Binder recognition of a PcfJ domain from Mannheimia haemolytica

The binder covered a largely helical surface on a PcfJ domain-containing protein from Mannheimia haemolytica. This surface ran from a patch of aromatic and aliphatic side chains, across a polar loop, to neighboring strands. The 63-residue minibinder met it with its first and third helices and both chain ends.

Target sequence: MMRLTKHFYLLSTSWSSPIDICYINEIEFQPLTTGQMLFDEGQRMRHCIFTYIDICSEGRYLAFSVKIANESATLGLIKHRGNWKIEQFRYACNIAVCEPMILAAAQKLCKLLNKQSALPQN

Starting binder: MTMIEFLEALVDNYGATADPGSPRQQAALREHRERLAAAKAHPDDERGQEELLERILAARKPF

The two are predicted to dock like this:
């Protein structure tokens, strides 16, 4: 039997992503859809993405674990007035992702998400 | 994982990515470390643990 405390609910919180794992320009984008996934990403990358659990659970933020050949990054998308846009894109230890081809792939992901968000969910 | 262990990870990572040029982030980091130390000294104090978590979530910085 798992020991459940009030404070561990943050890690067990989950939310949905309009897009599942996908590949754009051979870059892998894996949506992070649980508090545990955010915590694991933060530990691997040495940053605090898991402080975003509450706004992810409210549908206002969506984070991705990104794999680029032999490197990893974290992509954070924020929903503003119904539209997803890139809020942060960071390698380990918060080093900014600046490569144009990688940024272009992330922009394509945003376009896909915005097309999905425009469809009725009934 | 205990709440203390979760808070240790959170504060450690906050320190790893806090902007040394941001007085706001540096002040928050000092407060978080002080609260963590107090929580570790008094592990039965669930209120102190909850308050530390709430303050970190309220004072978000870039990852």
């Amino acid at each position: 039997m798992m020991r459940l405390t009030k404070h561990f609910y943050l890690l067990s919180t989950s939310w949905s992503s309009p897009i599942d794992i996908c590949y754009i320009n051979e870059i892998e984008f894996q949506p992070l859809t649980t508090g545990q996934m955010l915590f694991d990403e933060g530990q691997r990358m040495r940053h605090c993405i898991f402080t975003y659990i509450d706004i992810c659970s409210e549908g206002r933020y969506l984070a991705f674990s990104v794999k680029i050949a032999n490197e990893s990054a974290t992509l954070g998308l924020i929903k503003h007035r119904g539209n997803w846009k890139i809020e942060q894109f960071r390698y380990a230890c918060n080093i900014a992702v600046c490569e144009p081809m990688i940024l272009a792939a992330a922009q394509k992901l945003c376009k896909l998400l915005n097309k999905q968000s425009a469809l009725p969910q009934n | 994982m205990t709440m203390i262990e979760f808070l240790e990870a959170l504060v450690d990572n906050y320190g790893a990515t806090a902007d040394p040029g941001s007085p706001r982030q540096q002040a928050a980091l000092r407060e978080h470390r002080e609260r963590l130390a107090a929580a570790k000294a008094h592990p039965d104090d669930e209120r102190g643990q909850e308050e530390l978590l709430e303050r970190i979530l309220a004072a978000r910085k870039p990852f």

Structures and outcomes were computed rather than measured, with binding changes taken from how a structure prediction model scored each variant's interface. Each design added one binder mutation to the baseline, the best sequence up to that point.

1. T17S, in the first helix, gave a far better predicted binder and became the baseline. Threonine had packed against target H47, C93 and N94, whereas serine touched only the last two. The gain despite a lost contact suggested that threonine's extra methyl group had crowded the site.

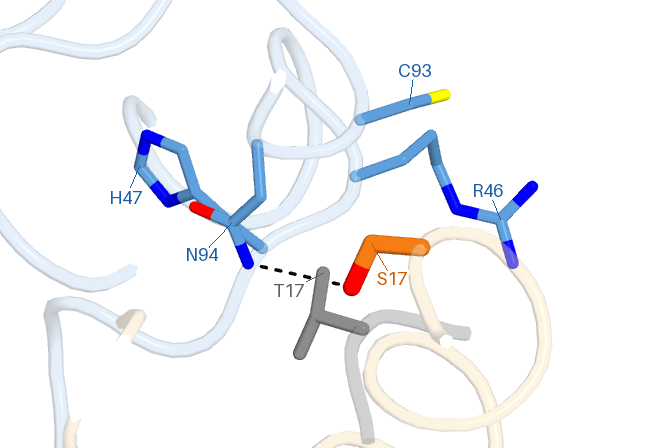
T17S beside target R46, H47, C93 and N94, with the old side chain gray, the new one orange and target residues blue. The close-ups each come from a single predicted structure, whose polar contacts are dashed; the text goes by what most predictions agree on, which may be fewer bonds.

2. N13D, also in the first helix, lowered predicted affinity sharply and was dropped. Asparagine had hydrogen-bonded to the target backbone at G42 and H47, and to Q43 and R46. Aspartate had only a salt bridge to target R46, and the binder shifted. A carboxylate cannot donate hydrogen bonds as an amide does, which probably undid the network.

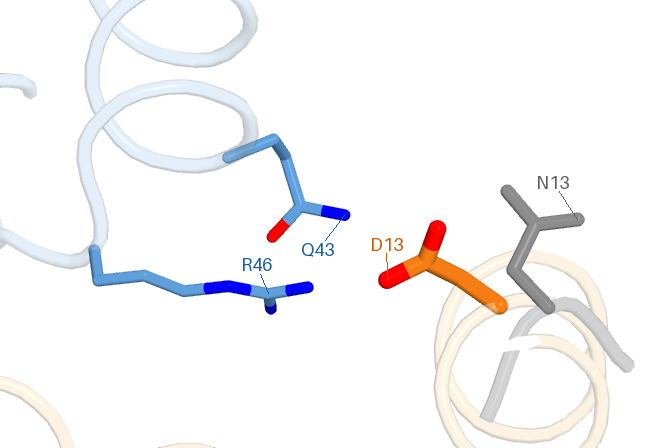
N13D with target Q43 and R46, the old binder laid onto the new pose.

3. M1F, at the amino terminus, was far inferior by the score. Both side chains lay against target L11 and F39, so the contacts did not explain the loss. A rigid ring may have fitted less well than flexible methionine.

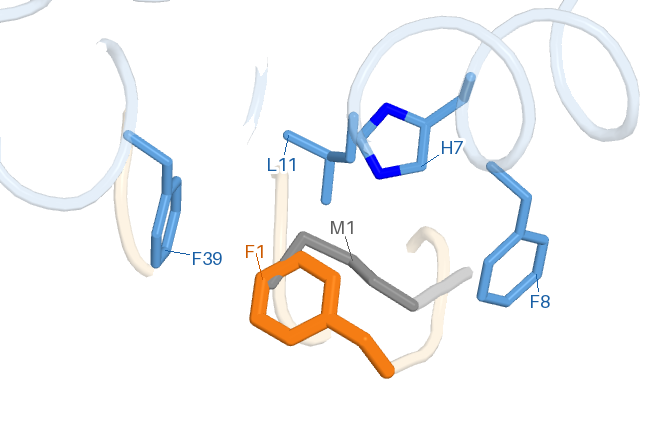
M1F near target H7, F8, L11 and F39.

4. L53M, in the third helix, left predicted affinity about the same, and leucine stayed. It had rested on target Y9, while methionine found no steady partner. That particular contact appeared dispensable.

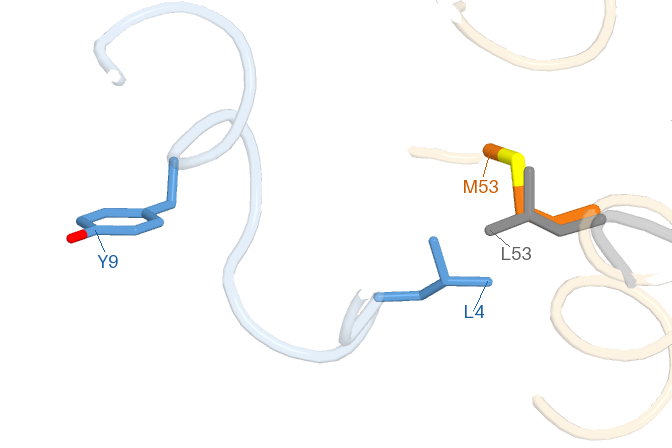
L53M with target L4 and Y9.

5. M3R, early in the first helix, made a much poorer predicted binder. Methionine had only grazed target K6. Arginine lay near the like charge of target R60 in a shifted pose, in which binder M1 and A9 lost target F39 and binder F6 lost target F50. Adding positive charge near a basic part of the target may have dislodged the helix.

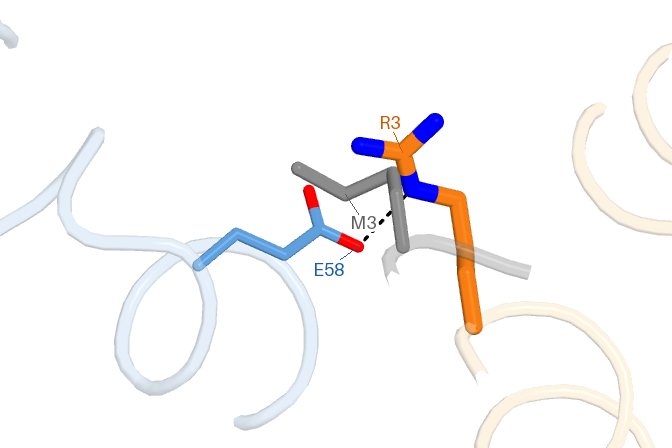
M3R and target E58, with the old binder superposed on the new pose.

6. S17Q, in the first helix, was inferior by the score. Glutamine kept serine's packing on target C93 and N94 and added hydrogen bonds to N94 and the R46 backbone. However, binder R60 lost its bond to the backbone of target T51. Accommodating the longer side chain seemed to cost more than its new bonds returned.

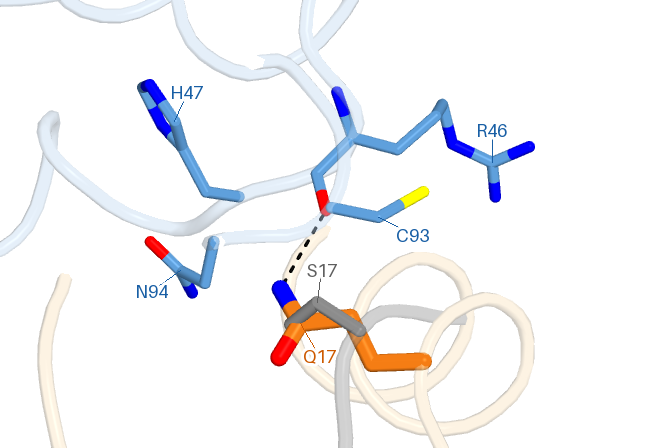
S17Q among target R46, H47, C93 and N94.

7. N13E, in the first helix, gave far lower predicted affinity. The model could not place this variant reliably, so nothing could be said of its contacts. Like aspartate, glutamate lacks the donor group that asparagine could offer the target backbone at G42 and H47, a plausible cause of both losses.

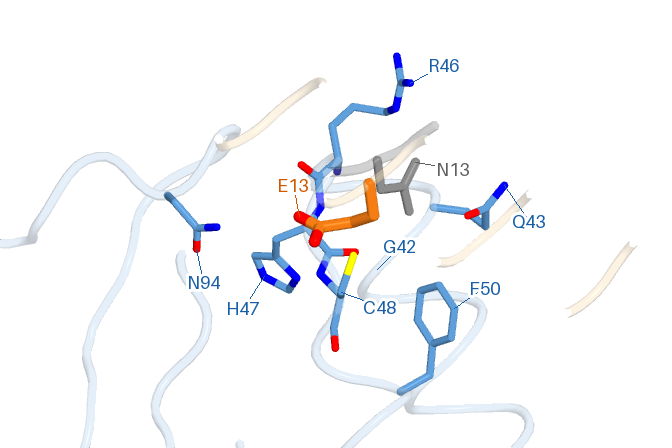
N13E laid onto the earlier pose, near target G42, Q43, R46 and H47.

8. L53A, in the third helix, produced a poorer predicted binder. Alanine gave up the packing on target Y9 and only brushed target L4. Further along, binder R60 lost its hydrogen bond to target T51, and binder K61 left target Q88. Since methionine had lost Y9 without penalty, side-chain bulk probably mattered more than that contact, perhaps by supporting the helix.

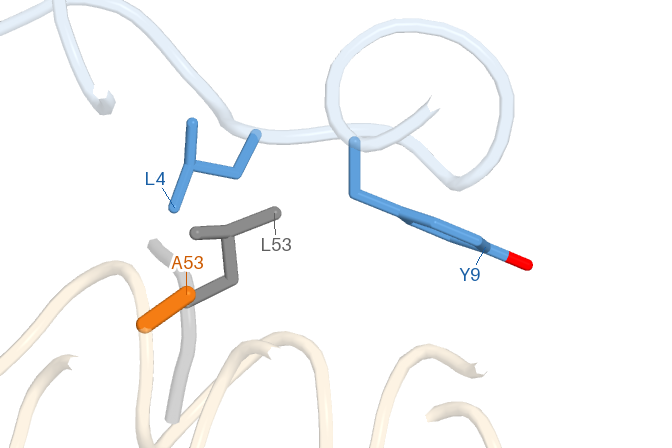
L53A beside target L4 and Y9.

9. F63L, at the carboxyl terminus, was markedly inferior by the score. Phenylalanine had nestled among target H47, I49, Y52, T74, Q88 and R90, with its backbone bonded to Q88 and N94. Leucine gained a backbone bond to target C48 but lost the Y52 packing and the Q88 bond. The smaller, nonplanar side chain presumably filled the pocket less well.

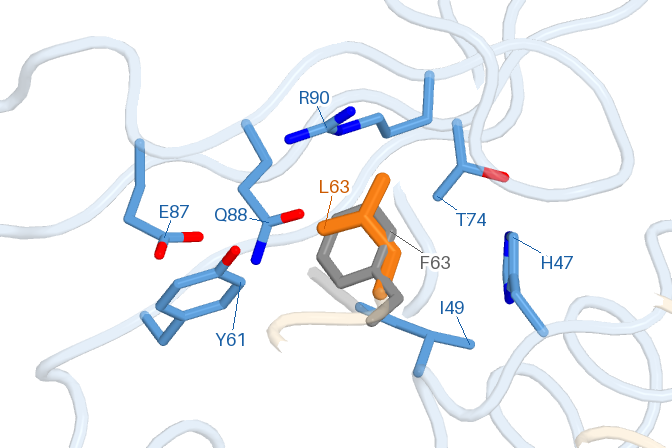
F63L surrounded by target H47, I49, T74, Q88 and R90.

10. E46Y, in the third helix, made no appreciable difference to the score and was not kept. Both side chains made only glancing contact with target R3. A few contacts appeared elsewhere without benefit, and the position seemed peripheral enough to accept either an acid or an aromatic ring.

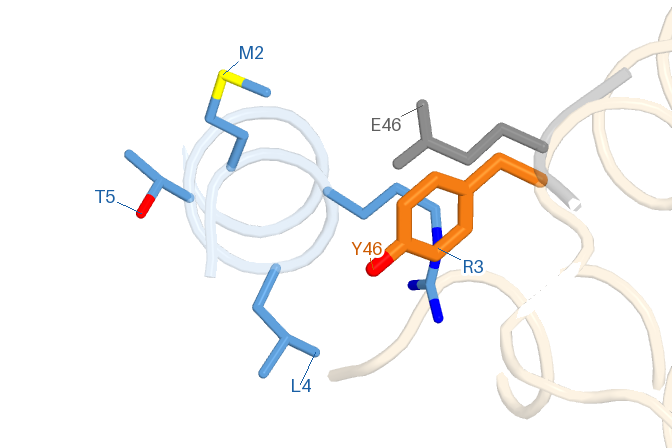
E46Y near target M2, R3, L4 and T5.

11. S17G, in the first helix, gave a comparable predicted binder, and serine remained. Glycine made no lasting contact where serine had touched target C93 and N94. Taken with threonine and glutamine, this implied that staying small mattered more here than touching the target.

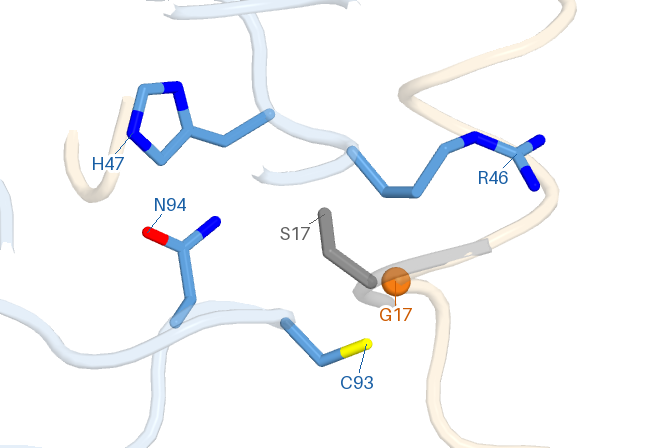
S17G with target R46, H47, C93 and N94.

12. A9L, in the first helix, reduced predicted affinity greatly. Alanine had sat against target F39 and F50; leucine kept F39 but exchanged F50 for polar Q43. There was probably room for little more than a methyl group where the helix approached the two rings.

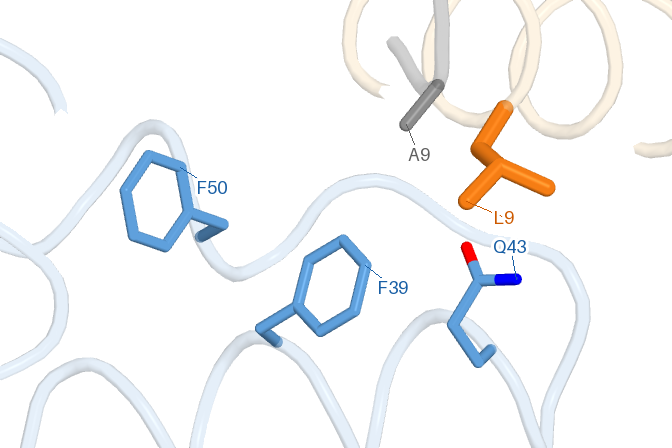
A9L against target F39, Q43 and F50.

13. K61P, in the carboxyl-terminal loop, was level with the baseline by the score and was not adopted. Lysine had packed on target E87 and Q88 and formed a salt bridge with E87. Proline retained only the Q88 contact. The ion pair apparently contributed little, as is common near solvent.

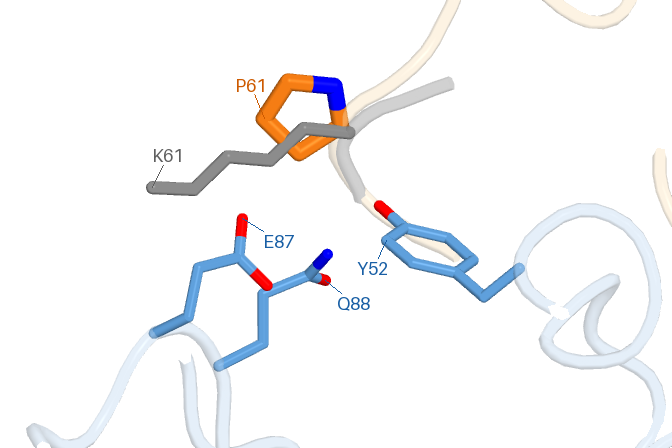
K61P with target Y52, E87 and Q88.

14. F63I, at the carboxyl terminus, yielded a far poorer predicted binder. Isoleucine preserved most of phenylalanine's contacts, including target Y52, and added a backbone bond to target C48. It lost target R90, however, and binder K61 and P62 also lost contacts. Leucine and isoleucine thus gave up different partners at similar cost, suggesting that the pocket favored a broad aromatic ring.

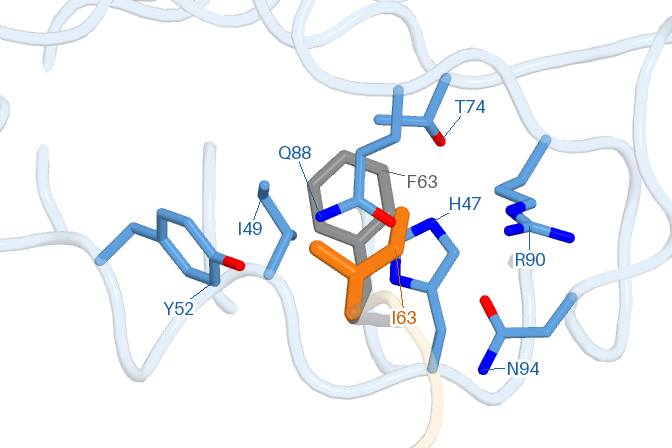
F63I among target H47, I49, Y52, T74, Q88, R90 and N94.

15. E8D, in the first helix, raised predicted affinity and joined T17S in the baseline. Neither acid had a steady target contact. Elsewhere, binder M1, M3 and F6 engaged target H7, while binder A9 lost target F50 and binder L10 lost target C48 and T51. The benefit was presumably indirect, perhaps through a small change in how the helix sat.

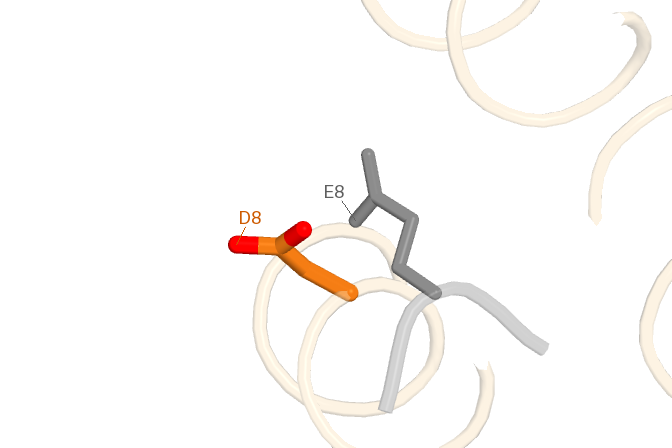
E8D, with no target residue close enough to be drawn.

16. F6Y, in the first helix, was inferior to the new baseline by the score. Tyrosine kept phenylalanine's packing on target H7, L11, F39 and F50, reached F8, and hydrogen-bonded to H7. Meanwhile binder M1 and M3 lost target H7, and binder L10 lost target F39. The hydroxyl may have displaced useful neighbors, and could have been costly to bury in a mostly nonpolar patch.

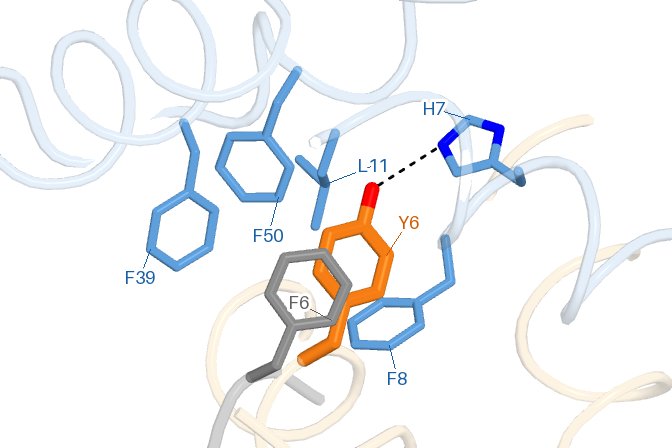
F6Y with target H7, F8, L11, F39 and F50.

17. G15A, in the first helix, gave a better predicted binder and was retained. Neither residue touched the target consistently, but binder N13 regained its hydrogen bond to the backbone of target H47, while binder R60 lost its packing on target I55. Alanine favors helices more than glycine does and may have steadied the turn carrying N13.

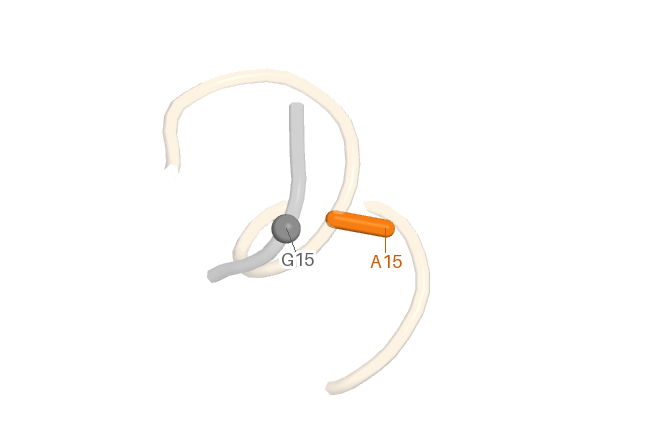
G15A, with no target residue near enough to be shown.

The best design overall was E8D/G15A/T17S. It was far superior to the starting binder by the score, and its interface was predicted with confidence.

Final binder: MTMIEFLDALVDNYAASADPGSPRQQAALREHRERLAAAKAHPDDERGQEELLERILAARKPF

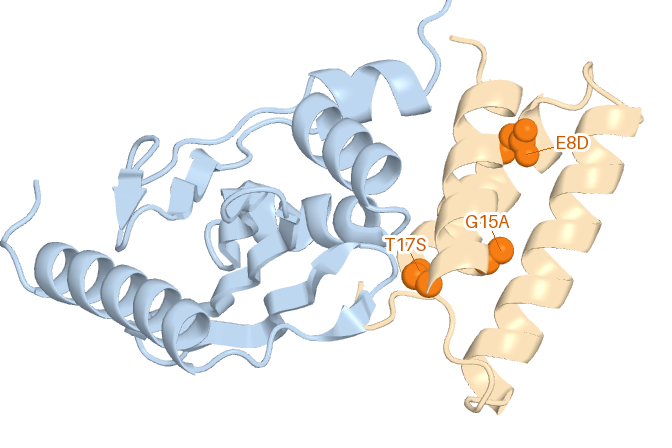
The final complex, with the target pale blue, the binder pale orange and the side chains changed from the start as orange spheres.

The predictions favored a binder held at three sites. Against the nonpolar patch around target L11, F39 and F50, they preferred flexible methionine at binder position 1, phenylalanine at 6 and small alanine at 9. At target G42, Q43, R46 and H47, they preferred the neutral amide of binder N13, with serine or glycine nearby at 17. In the pocket lined by target I49, Y52, T74 and Q88, they preferred the aromatic ring of binder F63. Binder L10, L57 and R60 completed the interface around target F50, T51 and D54, but were never varied.

Beyond those sites, the model favored aspartate at binder position 8, alanine at 15 and a sizeable nonpolar residue at 53, and tolerated the mutations tried at 46 and 61. It disfavored acids at 13, arginine at 3, added bulk at 1, 9 or 17, a hydroxyl on the ring at 6, and aliphatic replacements at 63. On this surface, a close fit appeared to matter more to predicted affinity than additional hydrogen bonds.